Scientist: How can a binder cover exposed hydrophobic side chains while also satisfying the charged ones beside them? That is the problem at this mostly helical site on the pyrin domain of human NACHT, LRR and PYD domains-containing protein 13.

The target is: MNFSVITCPNGGTNQGLLPYLMALDQYQLEEFKLCLEPQQLMDFWSAPQGHFPRIPWANLRAADPLNLSFLLDEHFPKGQAWKVVLGIFQTMNLTSLCEKVRAEMKE

The starting minibinder, our first working design, is: NLLAMGAGGTPEERQLRRELYQMMIDQNQSLIDLAEFRIGRHQDIVRNSGSEEERESSRREIRANQAALRAAEADLQRVMAAAARAQ

This is the structural model for those sequences.
């Protein structure tokens, strides 16, 4: 057990996103939120019987990085928020952050 | 196919169809908002950057997002027309 815990990366949970969200400046954080809204809707289409509670735009719009990390943890299945964050960072051309996030997701 | 049925179906099927159309509307509206934000941001970069490389990259982003905006606006019009016919 302990050895498995030591070698398990964050990719199996939604924990640990906060440092990467805090790395975004004000404009990048706004863009991230705008990317997340259509991503939630796209995820719904990809899992027609899947039930992902959507983060309301009002809550998303108002969130600071800490609240955003809680919203992501709360609203996505375990491990899926990391994939969403990586995808959004890729569309924002945040290459250094993409590499760091990808490293966290590798097990 | 629930989206292809038009105005027919059970009350439950009609409600699901309305929800699916509303989600398609919301999706296209959010894509419009994103494209508009990116266009504005890159226009600011083009105006203010001292780096020609950065300005050229941003001009490419503006063109890409203008195309995305036009596509999302067209899709929104189609979805809204389809939703109106399905009521």
């Amino acid at each position: 057990m302990n050895f498995s815990v030591i070698t398990c990366p964050n990719g199996g949970t939604n924990q640990g996103l906060l440092p990467y969200l805090m790395a975004l400046d004000q404009y990048q954080l706004e863009e991230f939120k705008l990317c997340l809204e259509p991503q939630q809707l796209m995820d719904f289409w990809s899992a027609p019987q899947g039930h992902f509670p959507r983060i309301p735009w009002a809550n998303l719009r108002a969130a600071d990085p800490l609240n955003l990390s809680f919203l992501l943890d709360e609203h996505f299945p375990k491990g899926q928020a990391w994939k969403v964050v990586l995808g959004i960072f890729q569309t924002m051309n945040l290459t250094s952050l993409c590499e760091k996030v990808r490293a966290e997701m590798k097990e | 196919n629930l989206l292809a049925m038009g105005a027919g179906g059970t009350p439950e099927e009609r409600q699901l169809r309305r929800e699916l159309y509303q989600m398609m509307i919301d999706q296209n509206q959010s894509l419009i908002d994103l494209a508009e934000f990116r266009i504005g941001r890159h226009q600011d970069i083009v105006r203010n950057s001292g780096s020609e490389e950065e300005r050229e990259s941003s001009r490419r982003e503006i063109r890409a997002n203008q195309a995305a905006l036009r596509a999302a606006e067209a899709d929104l019009q189609r979805v809204m027309a389809a939703a109106a016919r399905a009521q």

Colleague: The binder's first helix lies along the site, from the target's aromatic Phe44 and Trp45, past Pro38, to the acidic Glu30 and Glu31. All structures and binding effects here are predicted, and none is measured.

Scientist: What happens with the binder mutations Asp26 to Val, Ser30 to Thr and Ile62 to Val?

Colleague: They are predicted to diminish binding greatly. Originally, Asp26 forms a salt bridge with target Arg54, Ser30 rests against target Glu37 and Pro38, and Ile62, on the second helix, has no steady contact. The mutant has no reliable placement, and the blame cannot be divided.

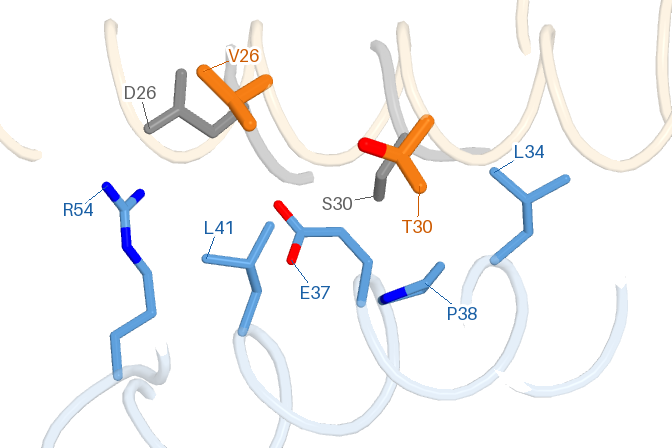
Ser30 to Thr and Asp26 to Val, with old side chains gray, new ones orange, and target residues including Glu37, Pro38 and Arg54 blue. The close-ups each come from a single predicted structure, whose polar contacts are dashed; some don't hold up in repeat predictions, and the text doesn't count them.

Scientist: And Ser30 to Met alone?

Colleague: That is predicted to diminish binding sharply. Serine fits against target Glu37 and Pro38, whereas methionine yields no dependable complex. There may be too little room for a long side chain.

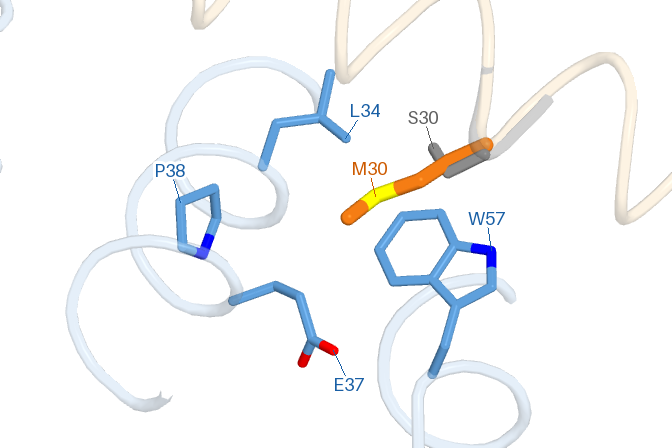
Ser30 to Met with target Glu37, Pro38 and Trp57, the old binder overlaid on the new pose.

Scientist: What about Phe37 to Arg?

Colleague: Predicted binding diminishes greatly. The ring lies against target Glu30, Glu31 and Leu34, and with arginine the binder finds no clear position. Despite the nearby acids, this spot may prefer a ring covering the leucine and the glutamates' carbon stems.

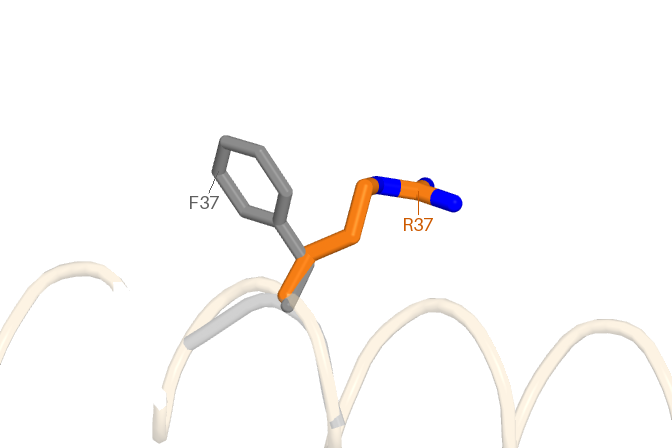
Phe37 to Arg, with the old binder overlaid on the new pose.

Scientist: Suppose we combine Gln27 to Arg, Ser30 to Leu and Phe37 to Leu?

Colleague: The combination is expected to diminish binding severely. Gln27 normally touches target Leu41 and hydrogen-bonds to target Trp45. Replacing it along with the small serine and the ring leaves no credible arrangement, though no single cause is isolated.

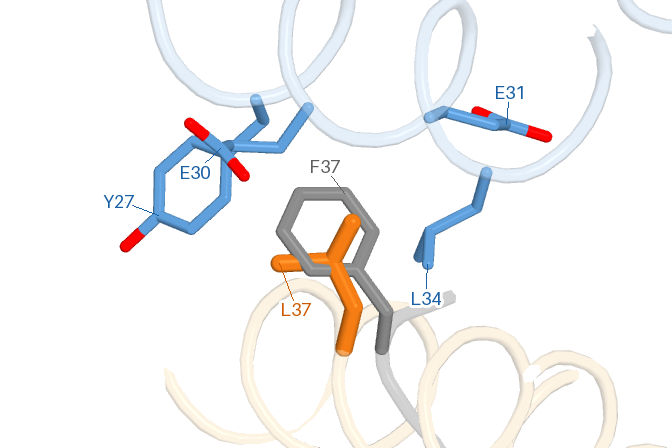
Phe37 to Leu with target Tyr27, Glu30, Glu31 and Leu34.

Scientist: How about Ser30 to Leu, Leu34 to Ile and Ala81 to Glu?

Colleague: These probably diminish binding, according to the predictions, and the binder sits differently. Its residue 30 moves from target Glu37 and Pro38 to Met42, Phe52 and Arg54, and its residue 34 from target Leu34 and Cys35 to Pro38 and Gln39. Position 81, on the second helix, makes no steady contact either way. The new shapes may not fit the original seat.

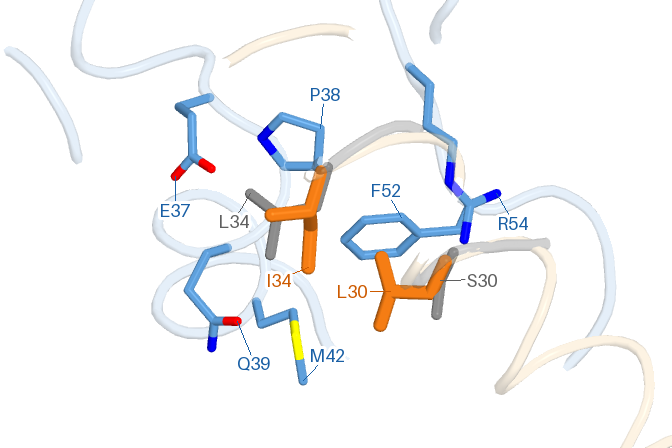
Ser30 to Leu and Leu34 to Ile with target Pro38, Gln39, Met42 and Phe52, the old binder overlaid on the new pose.

Scientist: What do Asp26 to Val and Gln27 to Thr do?

Colleague: They leave predicted binding about unchanged, and are not kept. Valine gives up the bridge to target Arg54 and only grazes Glu37 and Leu41, while threonine still meets target Leu41 but lacks the hydrogen bond to Trp45. Binder Met24 and Ser30 lose contact with target Trp45 and Glu37, respectively. A new hydrogen bond from binder Glu61 to target Asn93 may compensate.

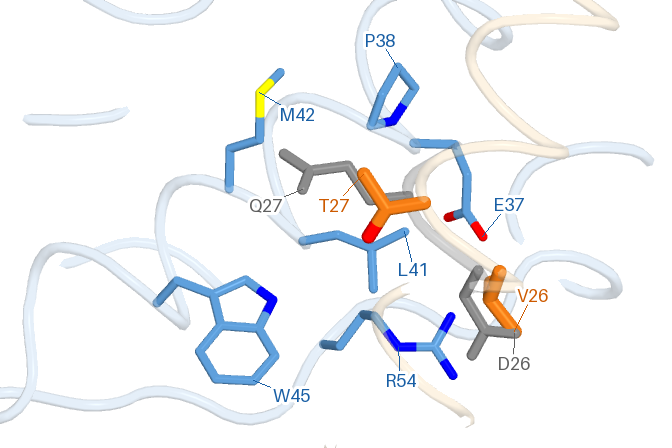
Gln27 to Thr and Asp26 to Val with target Glu37, Leu41, Trp45 and Arg54.

Scientist: And Leu34 to Ile with Arg38 to Trp?

Colleague: This pair is predicted to diminish binding greatly. Binder Leu34 nestles against target Leu34 and Cys35, while Arg38 pairs with target Glu31 and hydrogen-bonds to target Thr91, including its backbone. Tryptophan cannot reproduce that network, which may explain the uncertain placement, although isoleucine could contribute.

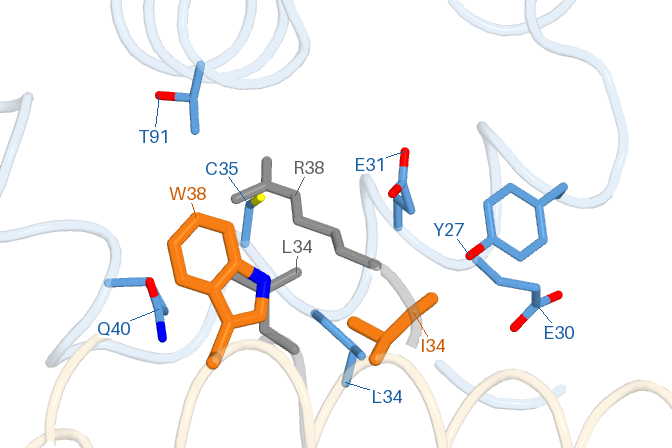
Leu34 to Ile and Arg38 to Trp with target Glu31, Leu34, Cys35 and Thr91.

Scientist: What follows from Phe37 to Asn and Arg38 to Leu?

Colleague: Much diminished binding is predicted, with no trustworthy complex. The ring over target Leu34 and the charge beside target Glu31 disappear together, and either loss could matter.

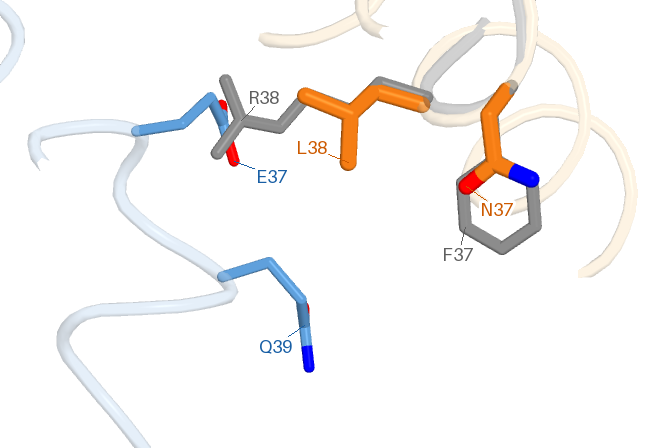
Arg38 to Leu and Phe37 to Asn with target Glu37 and Gln39, the old binder overlaid on the new pose.

Scientist: Take Leu31 to Phe with Arg41 to Asn.

Colleague: Modelled binding diminishes steeply. Leu31 normally touches target Pro38, and Arg41 forms another salt bridge to target Glu31. Phenylalanine may crowd the proline, and asparagine is short and neutral, but the mutant's position is too uncertain to tell.

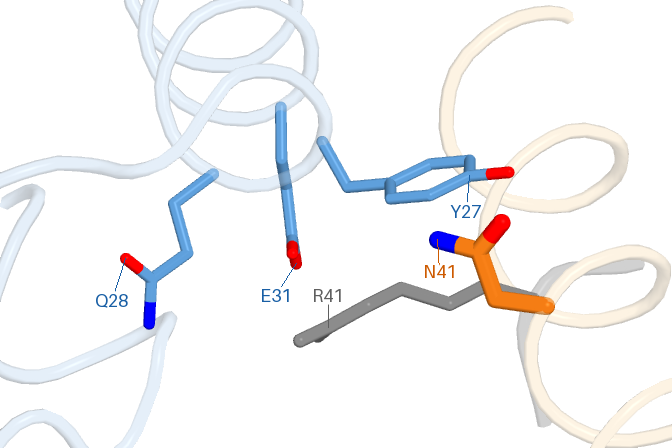
Arg41 to Asn with target Tyr27, Gln28 and Glu31.

Scientist: What does Met23 to Ala do?

Colleague: It is predicted to diminish binding greatly. Methionine leans on target Phe44, and the alanine mutant has no well-defined fit. A methyl group may offer too little to replace that contact.

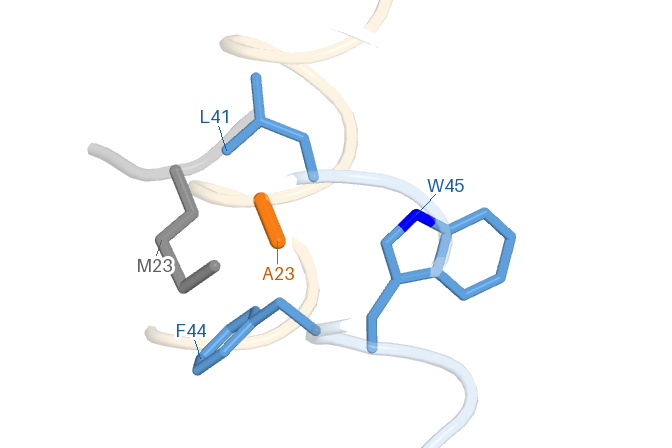
Met23 to Ala with target Leu41, Phe44 and Trp45.

Scientist: And Asp26 to Gln?

Colleague: Binding is predicted to diminish. Glutamine removes the charge that pairs with target Arg54, and the placement becomes unreliable. Yet valine is tolerated here alongside Thr27, so the lost bridge is probably only part of the explanation.

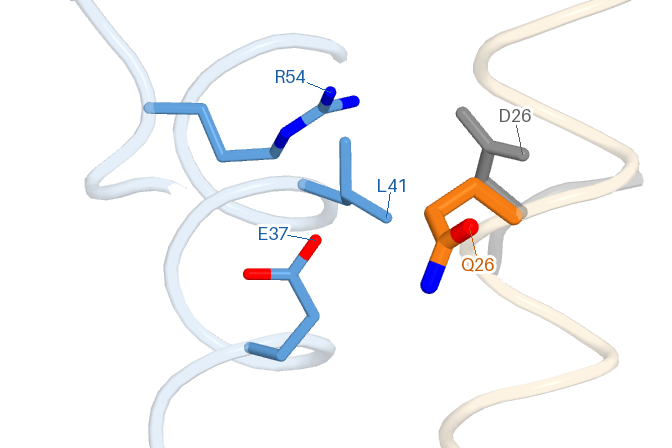
Asp26 to Gln with target Glu37, Leu41 and Arg54.

Scientist: What about Tyr21 to Leu?

Colleague: It is predicted to boost binding slightly, and joins the working design. Neither side chain at this first-helix position steadily touches the target, so contacts do not explain the gain.

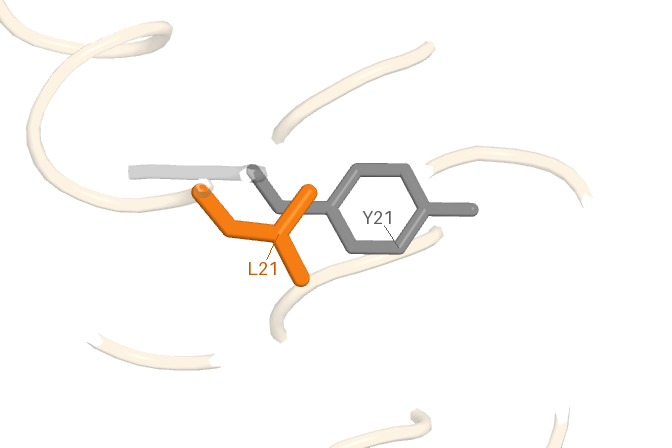
Tyr21 to Leu on the binder.

Scientist: How do Leu20 to Val, Leu31 to Met and Phe37 to Leu fare?

Colleague: Together they greatly diminish predicted binding. In the working design, Leu20 meets target Phe44 and Trp45, Leu31 meets target Pro38, and Phe37 covers target Tyr27, Glu30, Glu31 and Leu34. The replacements remain hydrophobic but give no convincing complex, suggesting that shape matters too.

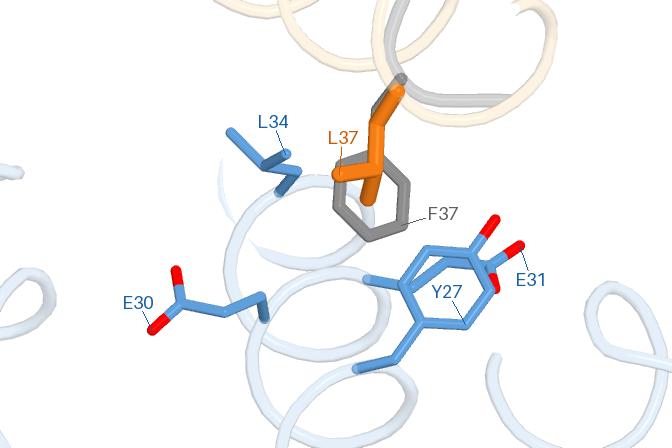
Phe37 to Leu with target Tyr27, Glu30, Glu31 and Leu34.

Scientist: And Leu34 to Tyr?

Colleague: Tyrosine is expected to diminish binding drastically. Leucine's fit against target Leu34 and Cys35 gives way to an uncertain arrangement, perhaps because the larger, polar-tipped ring cannot be accommodated.

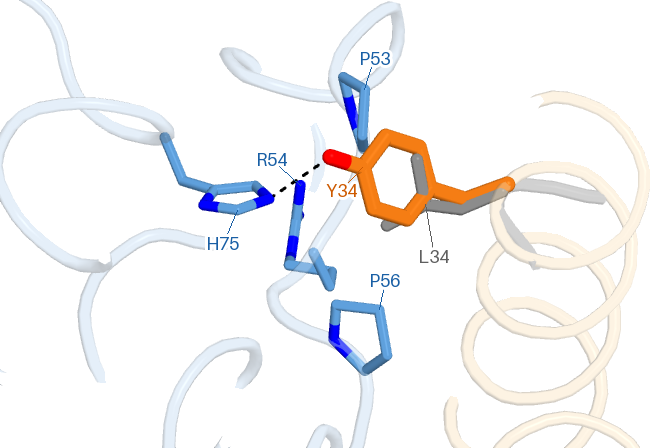
Leu34 to Tyr with target Pro53, Arg54, Pro56 and His75, the old binder overlaid on the new pose.

Scientist: Suppose we combine Gln22 to Asp, Asp26 to Glu and Gln27 to Leu?

Colleague: That is predicted to boost binding greatly, and all three enter the working design. Leu27 trades glutamine's hydrogen bond to target Trp45 for broader hydrophobic contact, keeping target Leu41 and adding Pro38 and Met42. Glu26 retains the bridge to target Arg54, though it approaches the target's like-charged Glu37. Binder position 22 has no steady contact before or after. Leucine's packing is a plausible cause, but no mutant isolates it.

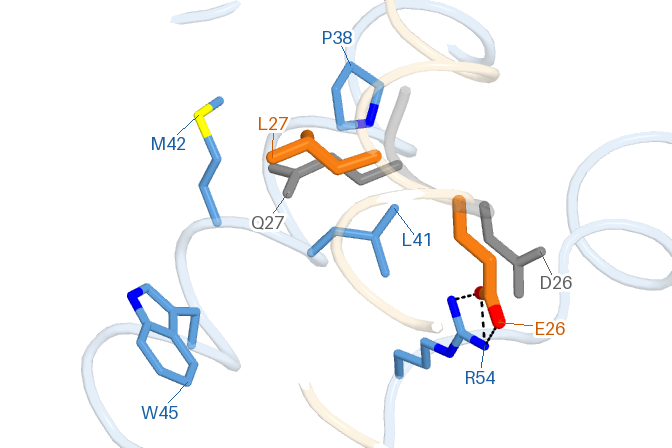
Gln27 to Leu and Asp26 to Glu with target Pro38, Leu41, Met42, Trp45 and Arg54.

Scientist: What about Met23 to Ile, Leu34 to Met and Arg38 to Asn?

Colleague: Computed binding diminishes greatly. These disturb the site along its length: Met23 against target Phe44 and Trp45, Leu34 against target Leu34 and Cys35, and Arg38 at target Glu31 and Thr91. No reliable structure emerges to show which matters most.

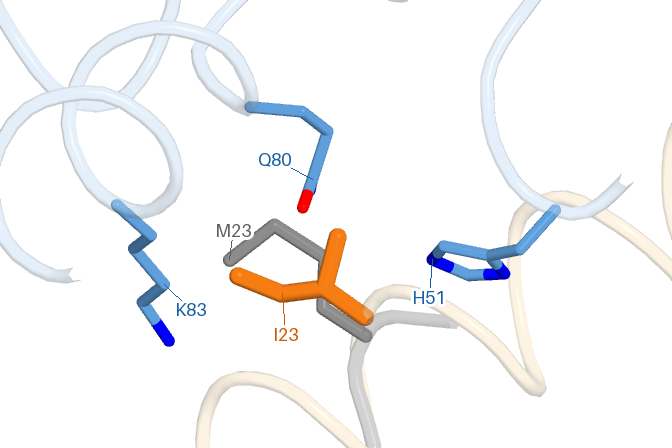
Met23 to Ile with target His51, Gln80 and Lys83, the old binder overlaid on the new pose.

Scientist: And Met23 to Ser?

Colleague: Predicted binding holds roughly steady, and methionine stays. Serine loses target Phe44 but still touches Trp45 and adds a hydrogen bond to it. Binder Glu19 also reaches that tryptophan, binder Glu26 no longer sits close to target Glu37, and binder Arg41 loses its bridge to target Glu31. The hydroxyl may supply what alanine cannot, although the working design differs between those mutants.

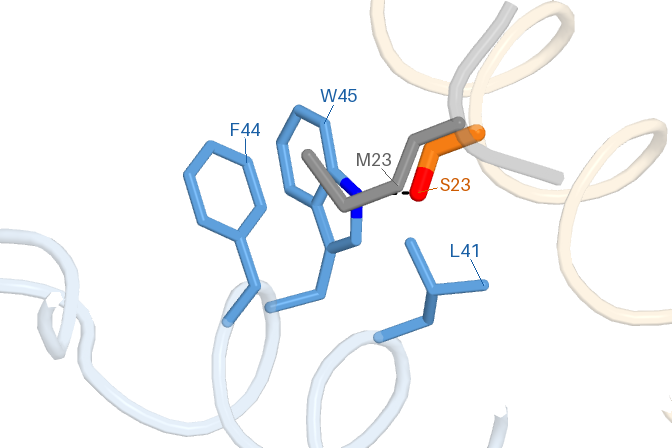
Met23 to Ser with target Leu41, Phe44 and Trp45.

Scientist: What does Phe37 to Arg do in this working design?

Colleague: Again it is predicted to diminish binding greatly. Without the ring against target Tyr27, Glu30, Glu31 and Leu34, the binder has no settled position. The mutations adopted since apparently cannot make up for it.

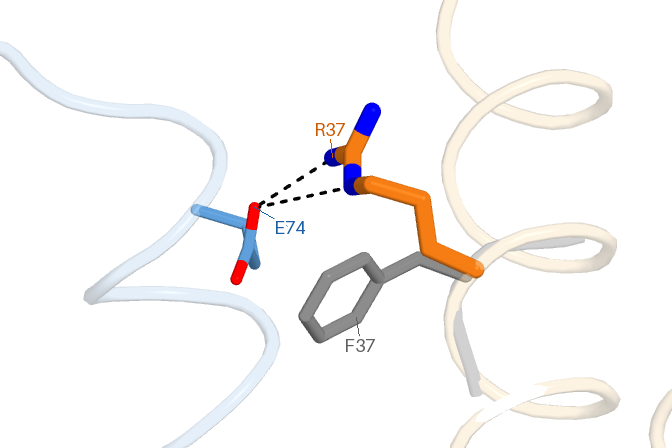
Phe37 to Arg with target Glu74, the old binder overlaid on the new pose.

Scientist: How about Leu16 to Glu with Asp75 to Glu?

Colleague: The pair is predicted to boost binding, and both are kept. These positions, on the first and second helices respectively, make no steady target contact before or after. Glutamate favors helices more than aspartate does, which might help, but the contacts offer no explanation.

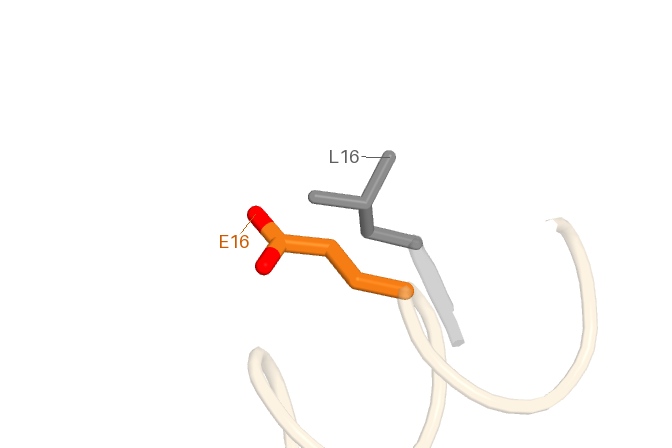
Leu16 to Glu on the binder.

Scientist: Which design comes out best overall?

Colleague: The one carrying Leu16 to Glu, Tyr21 to Leu, Gln22 to Asp, Asp26 to Glu, Gln27 to Leu and Asp75 to Glu. Together these are predicted to boost binding greatly over the start, with a confidently modelled interface.

Its sequence is: NLLAMGAGGTPEERQERRELLDMMIELNQSLIDLAEFRIGRHQDIVRNSGSEEERESSRREIRANQAALRAAEAELQRVMAAAARAQ

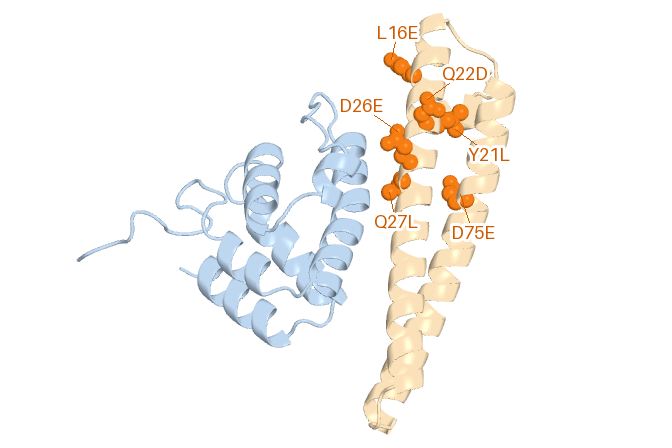
The final complex, with the target pale blue, the binder pale orange and side chains that differ from the start as orange spheres.

Scientist: So what does this target want from a binder?

Colleague: The predictions favor a helix with a closely fitted hydrophobic face and charged partners at its edges. Binder Leu20, Met23 and Met24 cover the target's Phe44 and Trp45 patch, with serine tolerated at 23. Binder Leu27 spans target Pro38, Leu41 and Met42, beside a small Ser30 and Leu31. Binder Leu34 and the aromatic Phe37 continue the face over target Leu34. An acid at binder position 26 pairs with target Arg54, while binder Arg38 and Arg41 engage target Glu31, with Arg38 also bonding to target Thr91.

Single mutants argue against alanine at binder position 23, glutamine at 26, methionine at 30, tyrosine at 34 and arginine at 37. Keeping both arginines at 38 and 41 also looks prudent, though that evidence comes only from combined mutations.